Side-chain swaps in a nanobody against a PTS transporter subunit

The target is the PTS lactose/cellobiose transporter subunit IIA from Anaerococcus.

Target sequence: MNNLEEICMQLITFAGSAKSSYIEAMTQARYGELDRARDLISKGKDAYSKCHEIHQQMFTENFNLDESMKTILLVHAEDQMMASETICILAEEIIKSYERIINLENKGES

Starting nanobody, numbered sequentially along its chain: QVQLQESGGGLVQAGGSLRLSCAASGSTFPFEGMGWYRQAPGKQREFVAISYLGRLVYAGSVKGRFTISRDNAKNTVYLQMNSLEPEDTAVYYCNVLVRGLAYWGQGTQVTVSA

Co-folded model of the target and the binder:
């Protein structure tokens, strides 16, 4: 049985993996690699789905939250999950923006 | 670019010991987390241990047998694995956290024979 600290570290780690993928997606899109960028979004969403699975365990487990450090770590895990969701939304918008930029550049060449 | 160099894996008999190391570089920001996950064939990657913001956290299955430590001057995390069992056989992945981003090593094979 996993304790709360193990669960929080897994949430933080997989949220961080998702964020890493989303940030690299935006970098690839900036360099015109739109298909690679979309693959990285998908990879980040896969990592985030592990967060979602692990997060649901918290609602089915009976955890003791009377230690201040465990509460701080839980709050931090939740804010990292929220940040990852937000970065995914922004990364998708950035990819759409670069797609428009590339299309405009191609029209200017014709 | 964050770079991770893992070492120390290999073949060992049950009851034996191994020490894994992972050196991290490529960031001017502190590595807030350094730790290990593992993945056995046909299984999902599972948490082993991490040093995170000065706190040591272990999976229940390894507590008492594995010890994590780090050398901050070298940005290197170590996993001392004692009393190894065949069930510890897996690819062990270094994991670091910096600025809320996670980075993974290529993995090092640990094989524990009966």
């Amino acid at each position: 049985m996993n304790n709360l600290e193990e669960i929080c570290m897994q949430l933080i780690t997989f949220a961080g993996s998702a964020k890493s993928s989303y940030i690299e997606a935006m970098t690839q899109a900036r360099y015109g690699e739109l298909d690679r960028a979309r693959d990285l979004i998908s990879k980040g969403k896969d990592a985030y789905s592990k967060c979602h699975e692990i997060h649901q365990q918290m609602f089915t487990e009976n955890f003791n939250l009377d230690e201040s450090m465990k509460t701080i770590l839980l709050v931090h895990a939740e804010d990292q999950m929220m940040a990852s969701e937000t970065i995914c939304i922004l990364a998708e918008e950035i990819i759409k923006s670069y797609e428009r930029i590339i299309n405009l550049e191609n029209k200017g060449e014709s | 670019q964050v770079q991770l160099q893992e070492s120390g894996g290999g073949l060992v008999q049950a009851g034996g010991s191994l020490r894994l190391s992972c050196a991290a570089s490529g960031s001017t920001f502190p590595f807030e987390g350094m730790g290990w996950y593992r993945q056995a064939p046909g299984k999902q990657r599972e948490f082993v241990a991490i040093s995170y913001l000065g706190r040591l956290v272990y999976a229940g299955s390894v507590k008492g047998r594995f010890t994590i430590s780090r050398d901050n001057a070298k940005n290197t995390v170590y996993l001392q694995m004692n009393s190894l069992e065949p069930e510890d056989t897996a690819v062990y992945y270094c994991n670091v956290l910096v600025r809320g981003l996670a980075y993974w090593g290529q993995g090092t094979q640990v094989t524990v024979s009966a």

Every structure and binding effect described here is a computed prediction, not a measurement.

The first design combines Y52->L, N95->Y and A102->L, and it underperforms the starting nanobody in silico. Before the swaps, Y52 in the binder's CDR2 rests against target M9, I12 and L73 and hydrogen-bonds to H76. In CDR3, N95 grazes target T13, while A102 lies on target G16 and S17 and makes backbone hydrogen bonds to G16 and S20. The variant cannot be placed reliably on the target, so the cause is unclear. The starting nanobody remains the current lead.

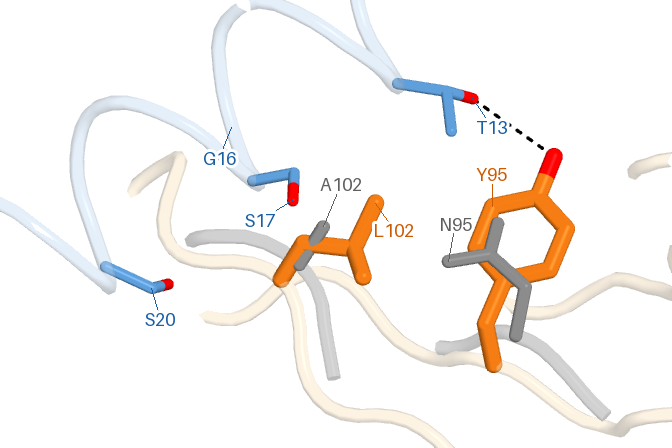
A102->L and N95->Y are shown with old side chains in gray, new ones in orange, and target T13, G16, S17 and S20 in blue. Dashes in these pictures mark polar contacts in a single prediction; the text follows the consensus of the predictions, so the two can differ.

T28->D is predicted to be tolerated, with little change either way. This CDR1 position makes no lasting contact with the target as threonine or aspartate, which probably explains the indifference. The swap is not kept.

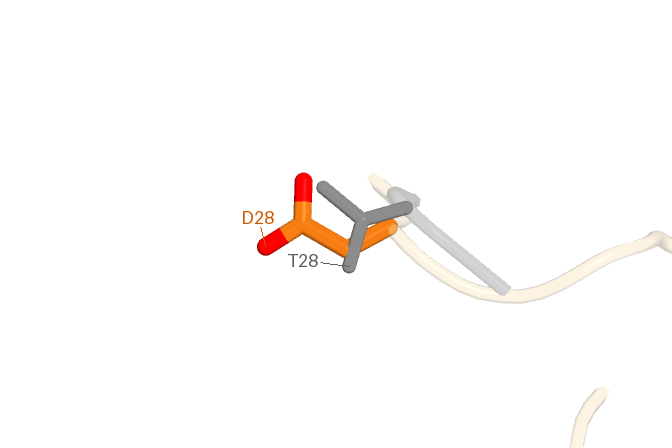
T28->D is shown with no target residue near enough to draw.

With Y52->E and G100->E, the nanobody is predicted to bind far more tightly. Of the tyrosine's contacts, E52 retains only target M9. In CDR3, glycine offered just a backbone hydrogen bond to target K19; E100 keeps it, hydrogen-bonds to target H76 and lies against H76 and Q80. Binder A102 and W104 also gain contact with target T13 and F14, respectively. Reaching this polar patch from CDR3 may be the benefit, though neither swap is tested alone. This design becomes the current lead.

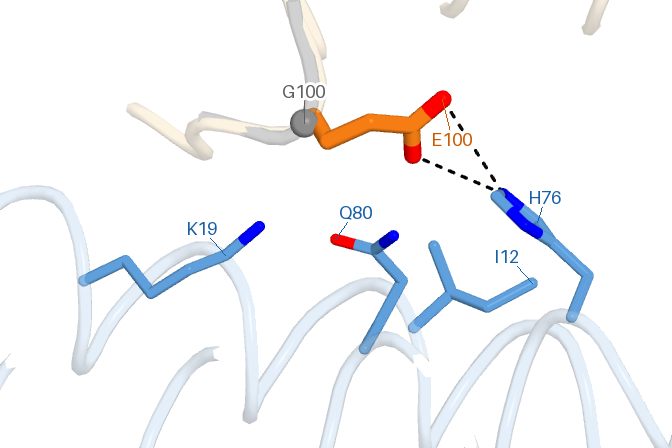
G100->E is shown with target I12, K19, H76 and Q80.

A design carrying A59->N, N95->Y and E100->T comes out behind in the prediction. Binder position 59 still only brushes target E6, and Y95 adds a hydrogen bond to target T13. The shorter T100 bonds to target K19 but no longer reaches H76, and binder A102 and W104 lose their recently gained contacts. These losses may outweigh what the tyrosine adds, and the swaps are dropped.

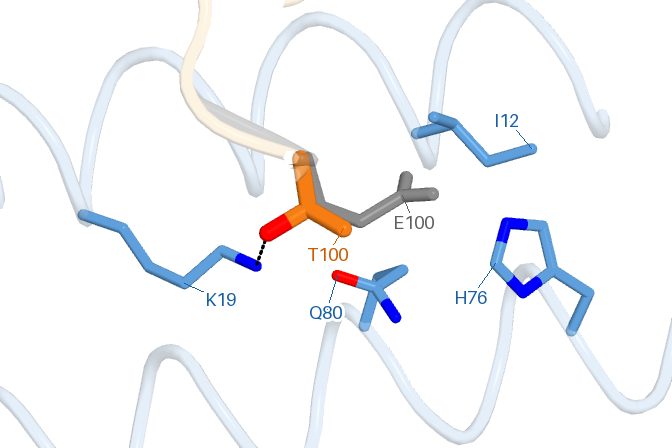
E100->T appears beside target I12, K19, H76 and Q80.

On its own, A102->N is expected to reduce affinity. Asparagine preserves the alanine's backbone hydrogen bonds and its fit against target T13, G16 and S17, but binder E100 loses its packing against target H76. Since the two backbones meet at position 102, a larger side chain may nudge the loop out of place. Alanine stays.

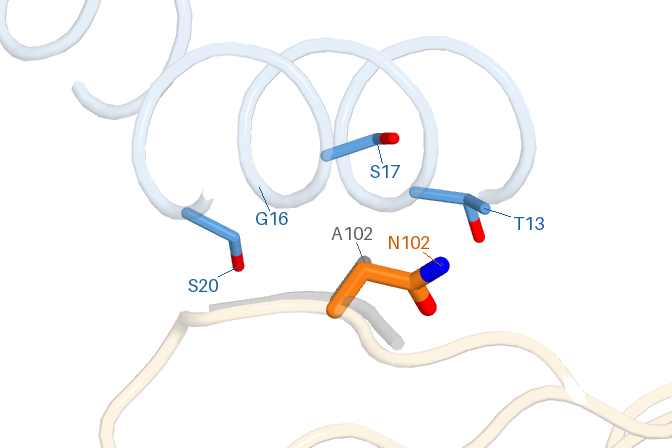
A102->N is drawn with target T13, G16, S17 and S20.

Pairing V57->K with L101->Y is predicted to be severely damaging. In the current lead, V57 in CDR2 nestles against target E5, E6 and M9, and L101 in CDR3 against target K19, S20 and I23. No dependable bound structure emerges for the variant. Both sites may prefer aliphatic side chains, despite the acidic target residues near V57, but the two effects cannot be separated.

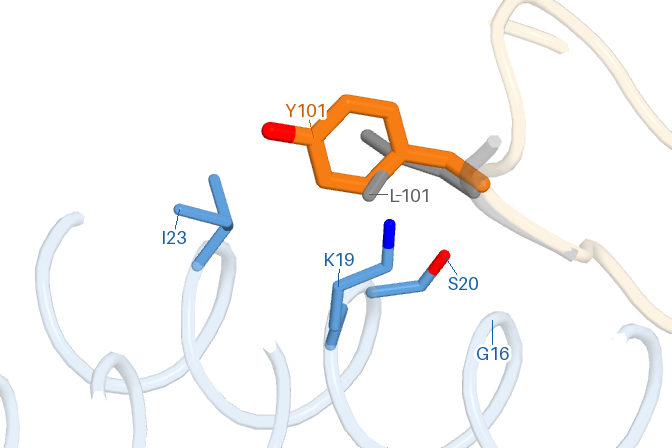
L101->Y is shown near target G16, K19, S20 and I23.

The combination of R55->Q, Y58->K and A102->H falls far behind in the prediction. Glutamine lacks the charge behind the salt bridge from binder R55 to target E5, and histidine puts a ring where alanine sat against target G16. Binder Y58 had only skimmed target E6. Lost charge pairing and crowding are both plausible, but the variant's placement is too uncertain to tell.

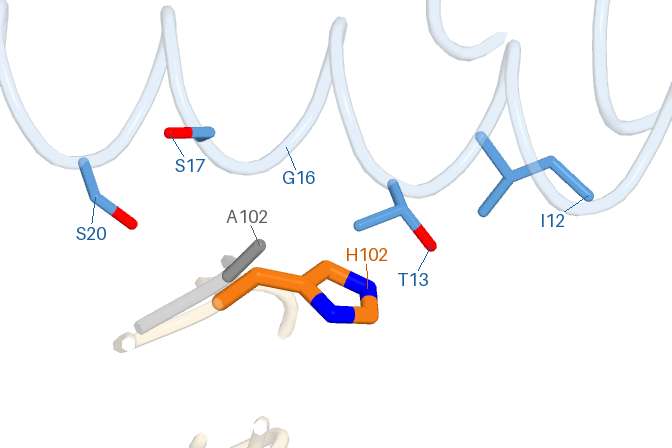
A102->H appears with target I12, T13, G16, S17 and S20.

Together, A59->K, N95->T and L97->M outperform the current lead in silico. All three touch the target only lightly before and after: K59 is near target E6, T95 near target T13, and M97 near target I12 and T13. Binder R55 gains contact with target M9, while binder E100 loses packing against target H76. These small shifts do not clearly explain the gain. All three swaps are carried forward.

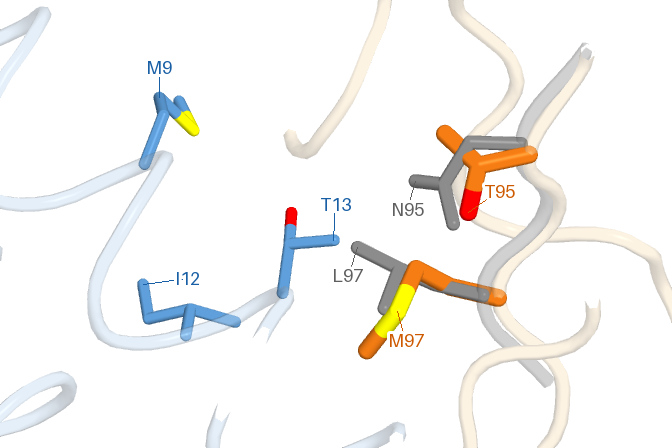
L97->M and N95->T are drawn beside target M9, I12 and T13.

With L101->D alone, the nanobody is predicted to bind much more weakly. Leucine lay against target K19 and I23, and aspartate trades that for a salt bridge to K19. Binder E100 regains packing on target H76 but loses its backbone bond to K19, and binder A102 slips off target T13. The site appears to value nonpolar contact with isoleucine and the lysine's carbon chain above a charge pair. Leucine is retained.

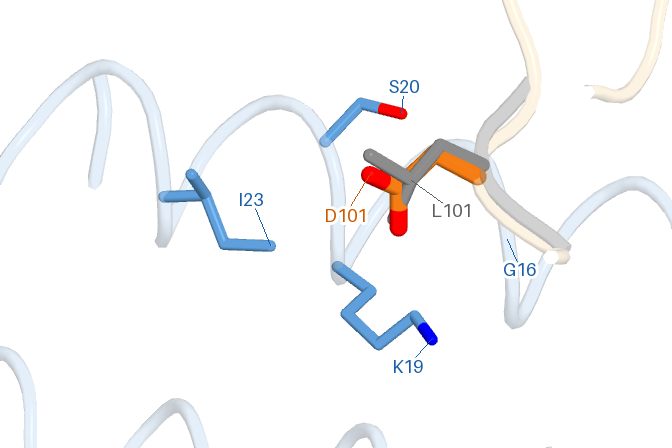
L101->D is shown with target G16, K19, S20 and I23.

A design with V57->F and A102->K underperforms by a wide margin in silico. Both swaps enlarge closely fitted side chains, the valine against target E5, E6 and M9 and the alanine against target T13, G16 and S17. Crowding is a reasonable guess, although the prediction settles on no trustworthy complex from which to read new contacts.

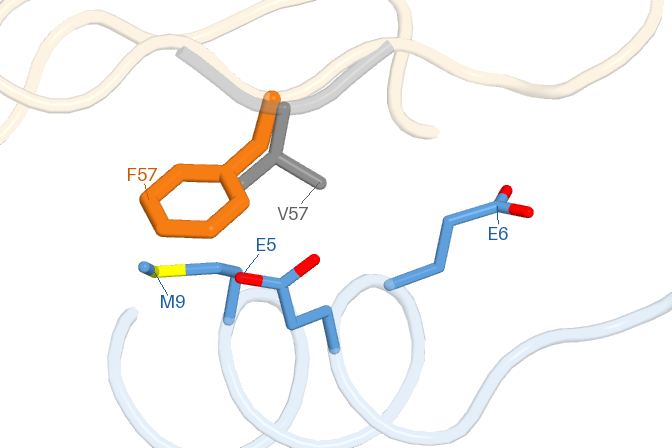
V57->F, with the variant laid onto the earlier design's pose, is shown near target E5, E6 and M9.

The single swap L53->P is predicted to be advantageous. This CDR2 leucine only grazed target L73 and H76, proline makes no persistent contact, and binder R55 loses its contact with target M9. The contacts therefore do not account for the result. Proline restricts the backbone and might steady the loop in a useful shape. This design is now the current lead.

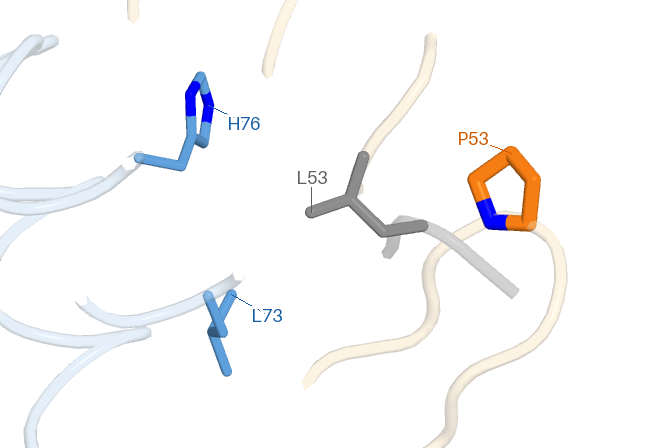
L53->P is drawn with target L73 and H76.

Combining E52->I, M97->F and E100->Q is expected to reduce affinity sharply. I52 still meets target M9, and F97 presses more fully against target I12 and T13. Q100 keeps the backbone bond to target K19 but hydrogen-bonds to Q80 in place of H76. Binder K59 gains contact with target E6, and binder R55 leaves target L73. Removing both glutamates may cost more than the added packing returns.

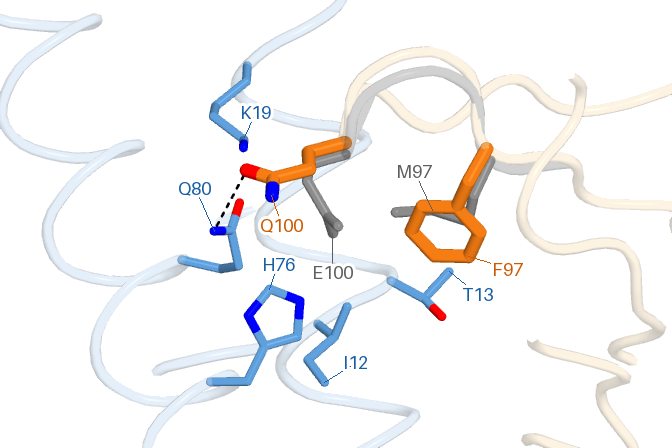
E100->Q and M97->F appear with target I12, T13, K19, H76 and Q80.

The swaps I50->F, E52->I and T95->Y come out far behind in the prediction. F50 touches target M9 as isoleucine did, I52 loses hold of the target, and Y95 hydrogen-bonds to target T13. Binder R55 and A102 lose contact with target L73 and T13, respectively. Every design containing Y95 has fared poorly, perhaps because its bulk displaces neighbors, but it always comes with other swaps.

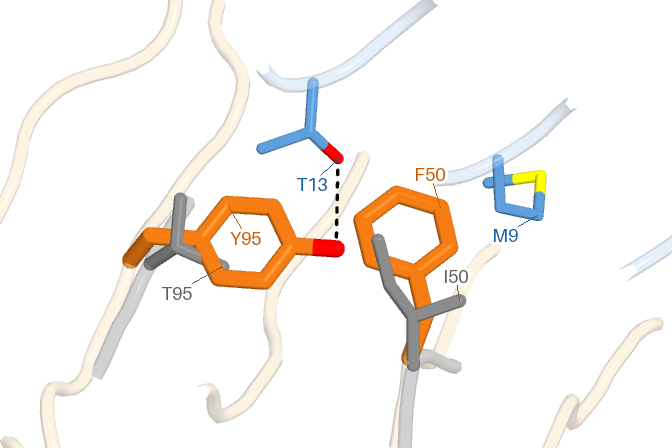
I50->F and T95->Y are shown beside target M9 and T13.

A nanobody with E52->D and E100->R is predicted to bind more weakly. D52 stays against target M9, and R100 reproduces the glutamate's hydrogen bonds to target K19 and H76 while lying along H76 and Q80. The contacts offer no clear explanation, though the reversed charge at binder position 100 or the shorter reach at 52 could matter.

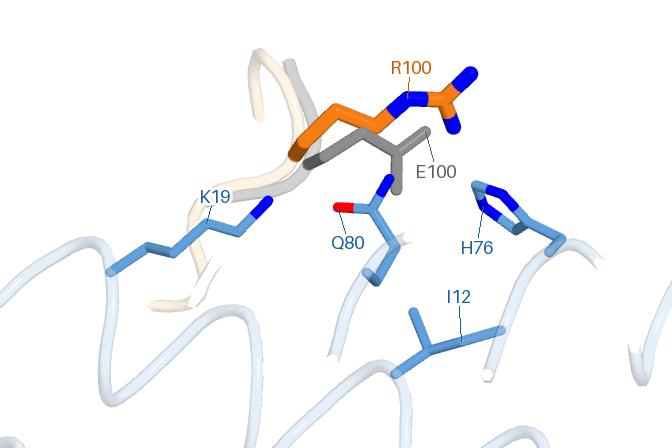
E100->R is drawn near target I12, K19, H76 and Q80.

R55->H together with E100->G is predicted to be highly damaging. H55 forfeits the salt bridge to target E5 and the contact with L73. G100 keeps the backbone bond to target K19 but has no side chain to reach H76 or Q80. Binder M97 moves onto target I12, apparently too little to make up for polar contacts lost in two loops.

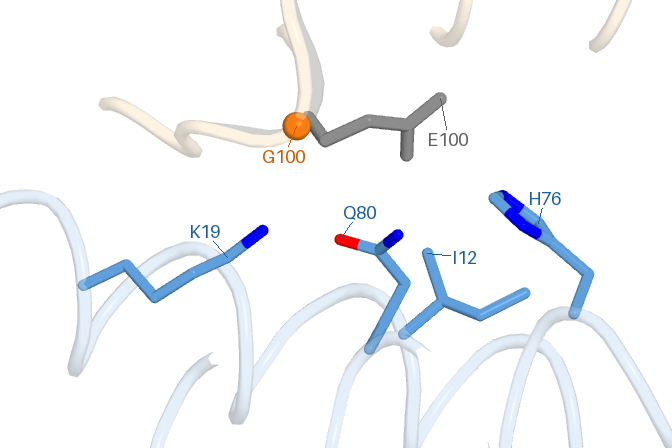
E100->G is shown with target I12, K19, H76 and Q80.

By itself, A102->Y greatly underperforms the current lead in silico. Tyrosine keeps all of the alanine's contacts and adds target I12, so the contacts alone do not explain the loss. As with asparagine, the likely difficulty is fitting extra bulk where the loop runs close to target G16. Touching more of the target need not mean a better fit.

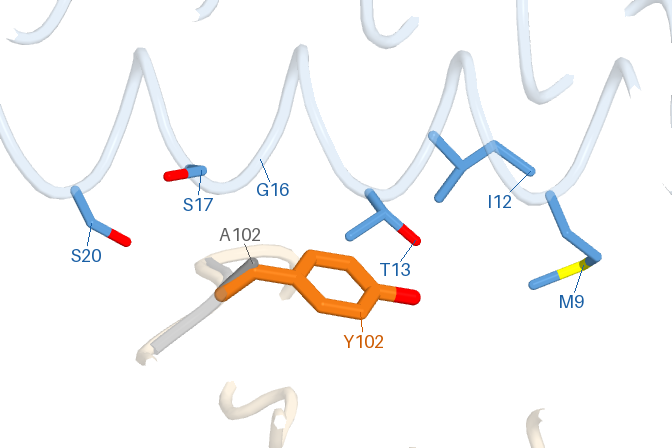
A102->Y appears beside target M9, I12, T13, G16, S17 and S20.

A design combining E100->R, L101->Y and Y103->V is expected to reduce affinity greatly. R100 maintains the hydrogen bonds to target K19 and H76. Y101 still meets target K19 and I23 but leaves S20, and V103 loses the tyrosine's faint touch on that same serine. These changes look small for so large a drop, so charge or shape may contribute. None of the swaps is kept.

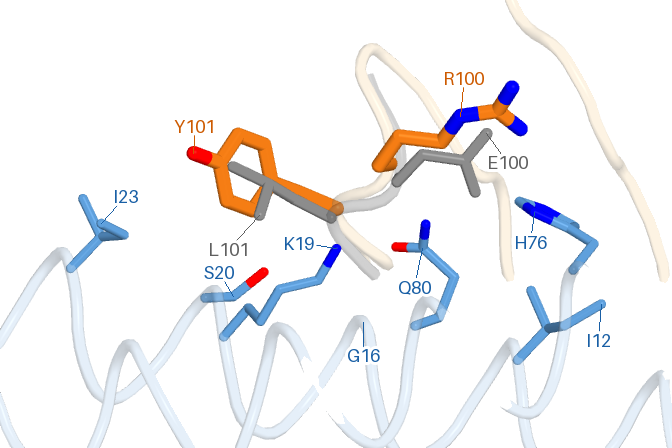
E100->R and L101->Y are shown with target residues including K19, S20, I23, H76 and Q80.

The best design overall carries Y52->E, L53->P, A59->K, N95->T, L97->M and G100->E. It is predicted to bind far more tightly than the starting nanobody, with a confidently modelled interface.

Final sequence: QVQLQESGGGLVQAGGSLRLSCAASGSTFPFEGMGWYRQAPGKQREFVAISEPGRLVYKGSVKGRFTISRDNAKNTVYLQMNSLEPEDTAVYYCTVMVRELAYWGQGTQVTVSA

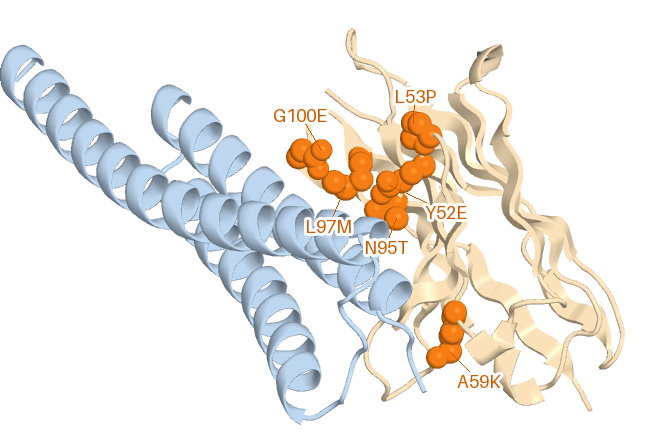
The whole final complex is shown with the target in pale blue, the binder in pale orange and the side chains that differ from the start as orange spheres.

Against this helical surface, the predictions favor a binder with a close-fitting center and polar contacts on either side. In CDR3, they favor a small alanine at 102 against target G16, a nonpolar leucine at 101 over target K19 and I23, and a glutamate at 100 reaching target H76, although its benefit appears jointly with binder E52. In CDR2, they favor proline at 53, and the best design keeps R55 paired with target E5, and binder I50, E52 and V57 around target M9. The binder's framework aromatics Y37, F47 and W104 cover target E6, Q10, T13, F14 and S17, but no alternatives are tested there. Binder K59, T95 and M97 are supported only as a group.

The clearest things to avoid, each predicted from single swaps, are a larger side chain at binder position 102 and aspartate at 101. With less certainty, because the swaps come in combinations, the predictions also disfavor replacing binder E52, R55, V57 or E100, and placing tyrosine at 95 or 101.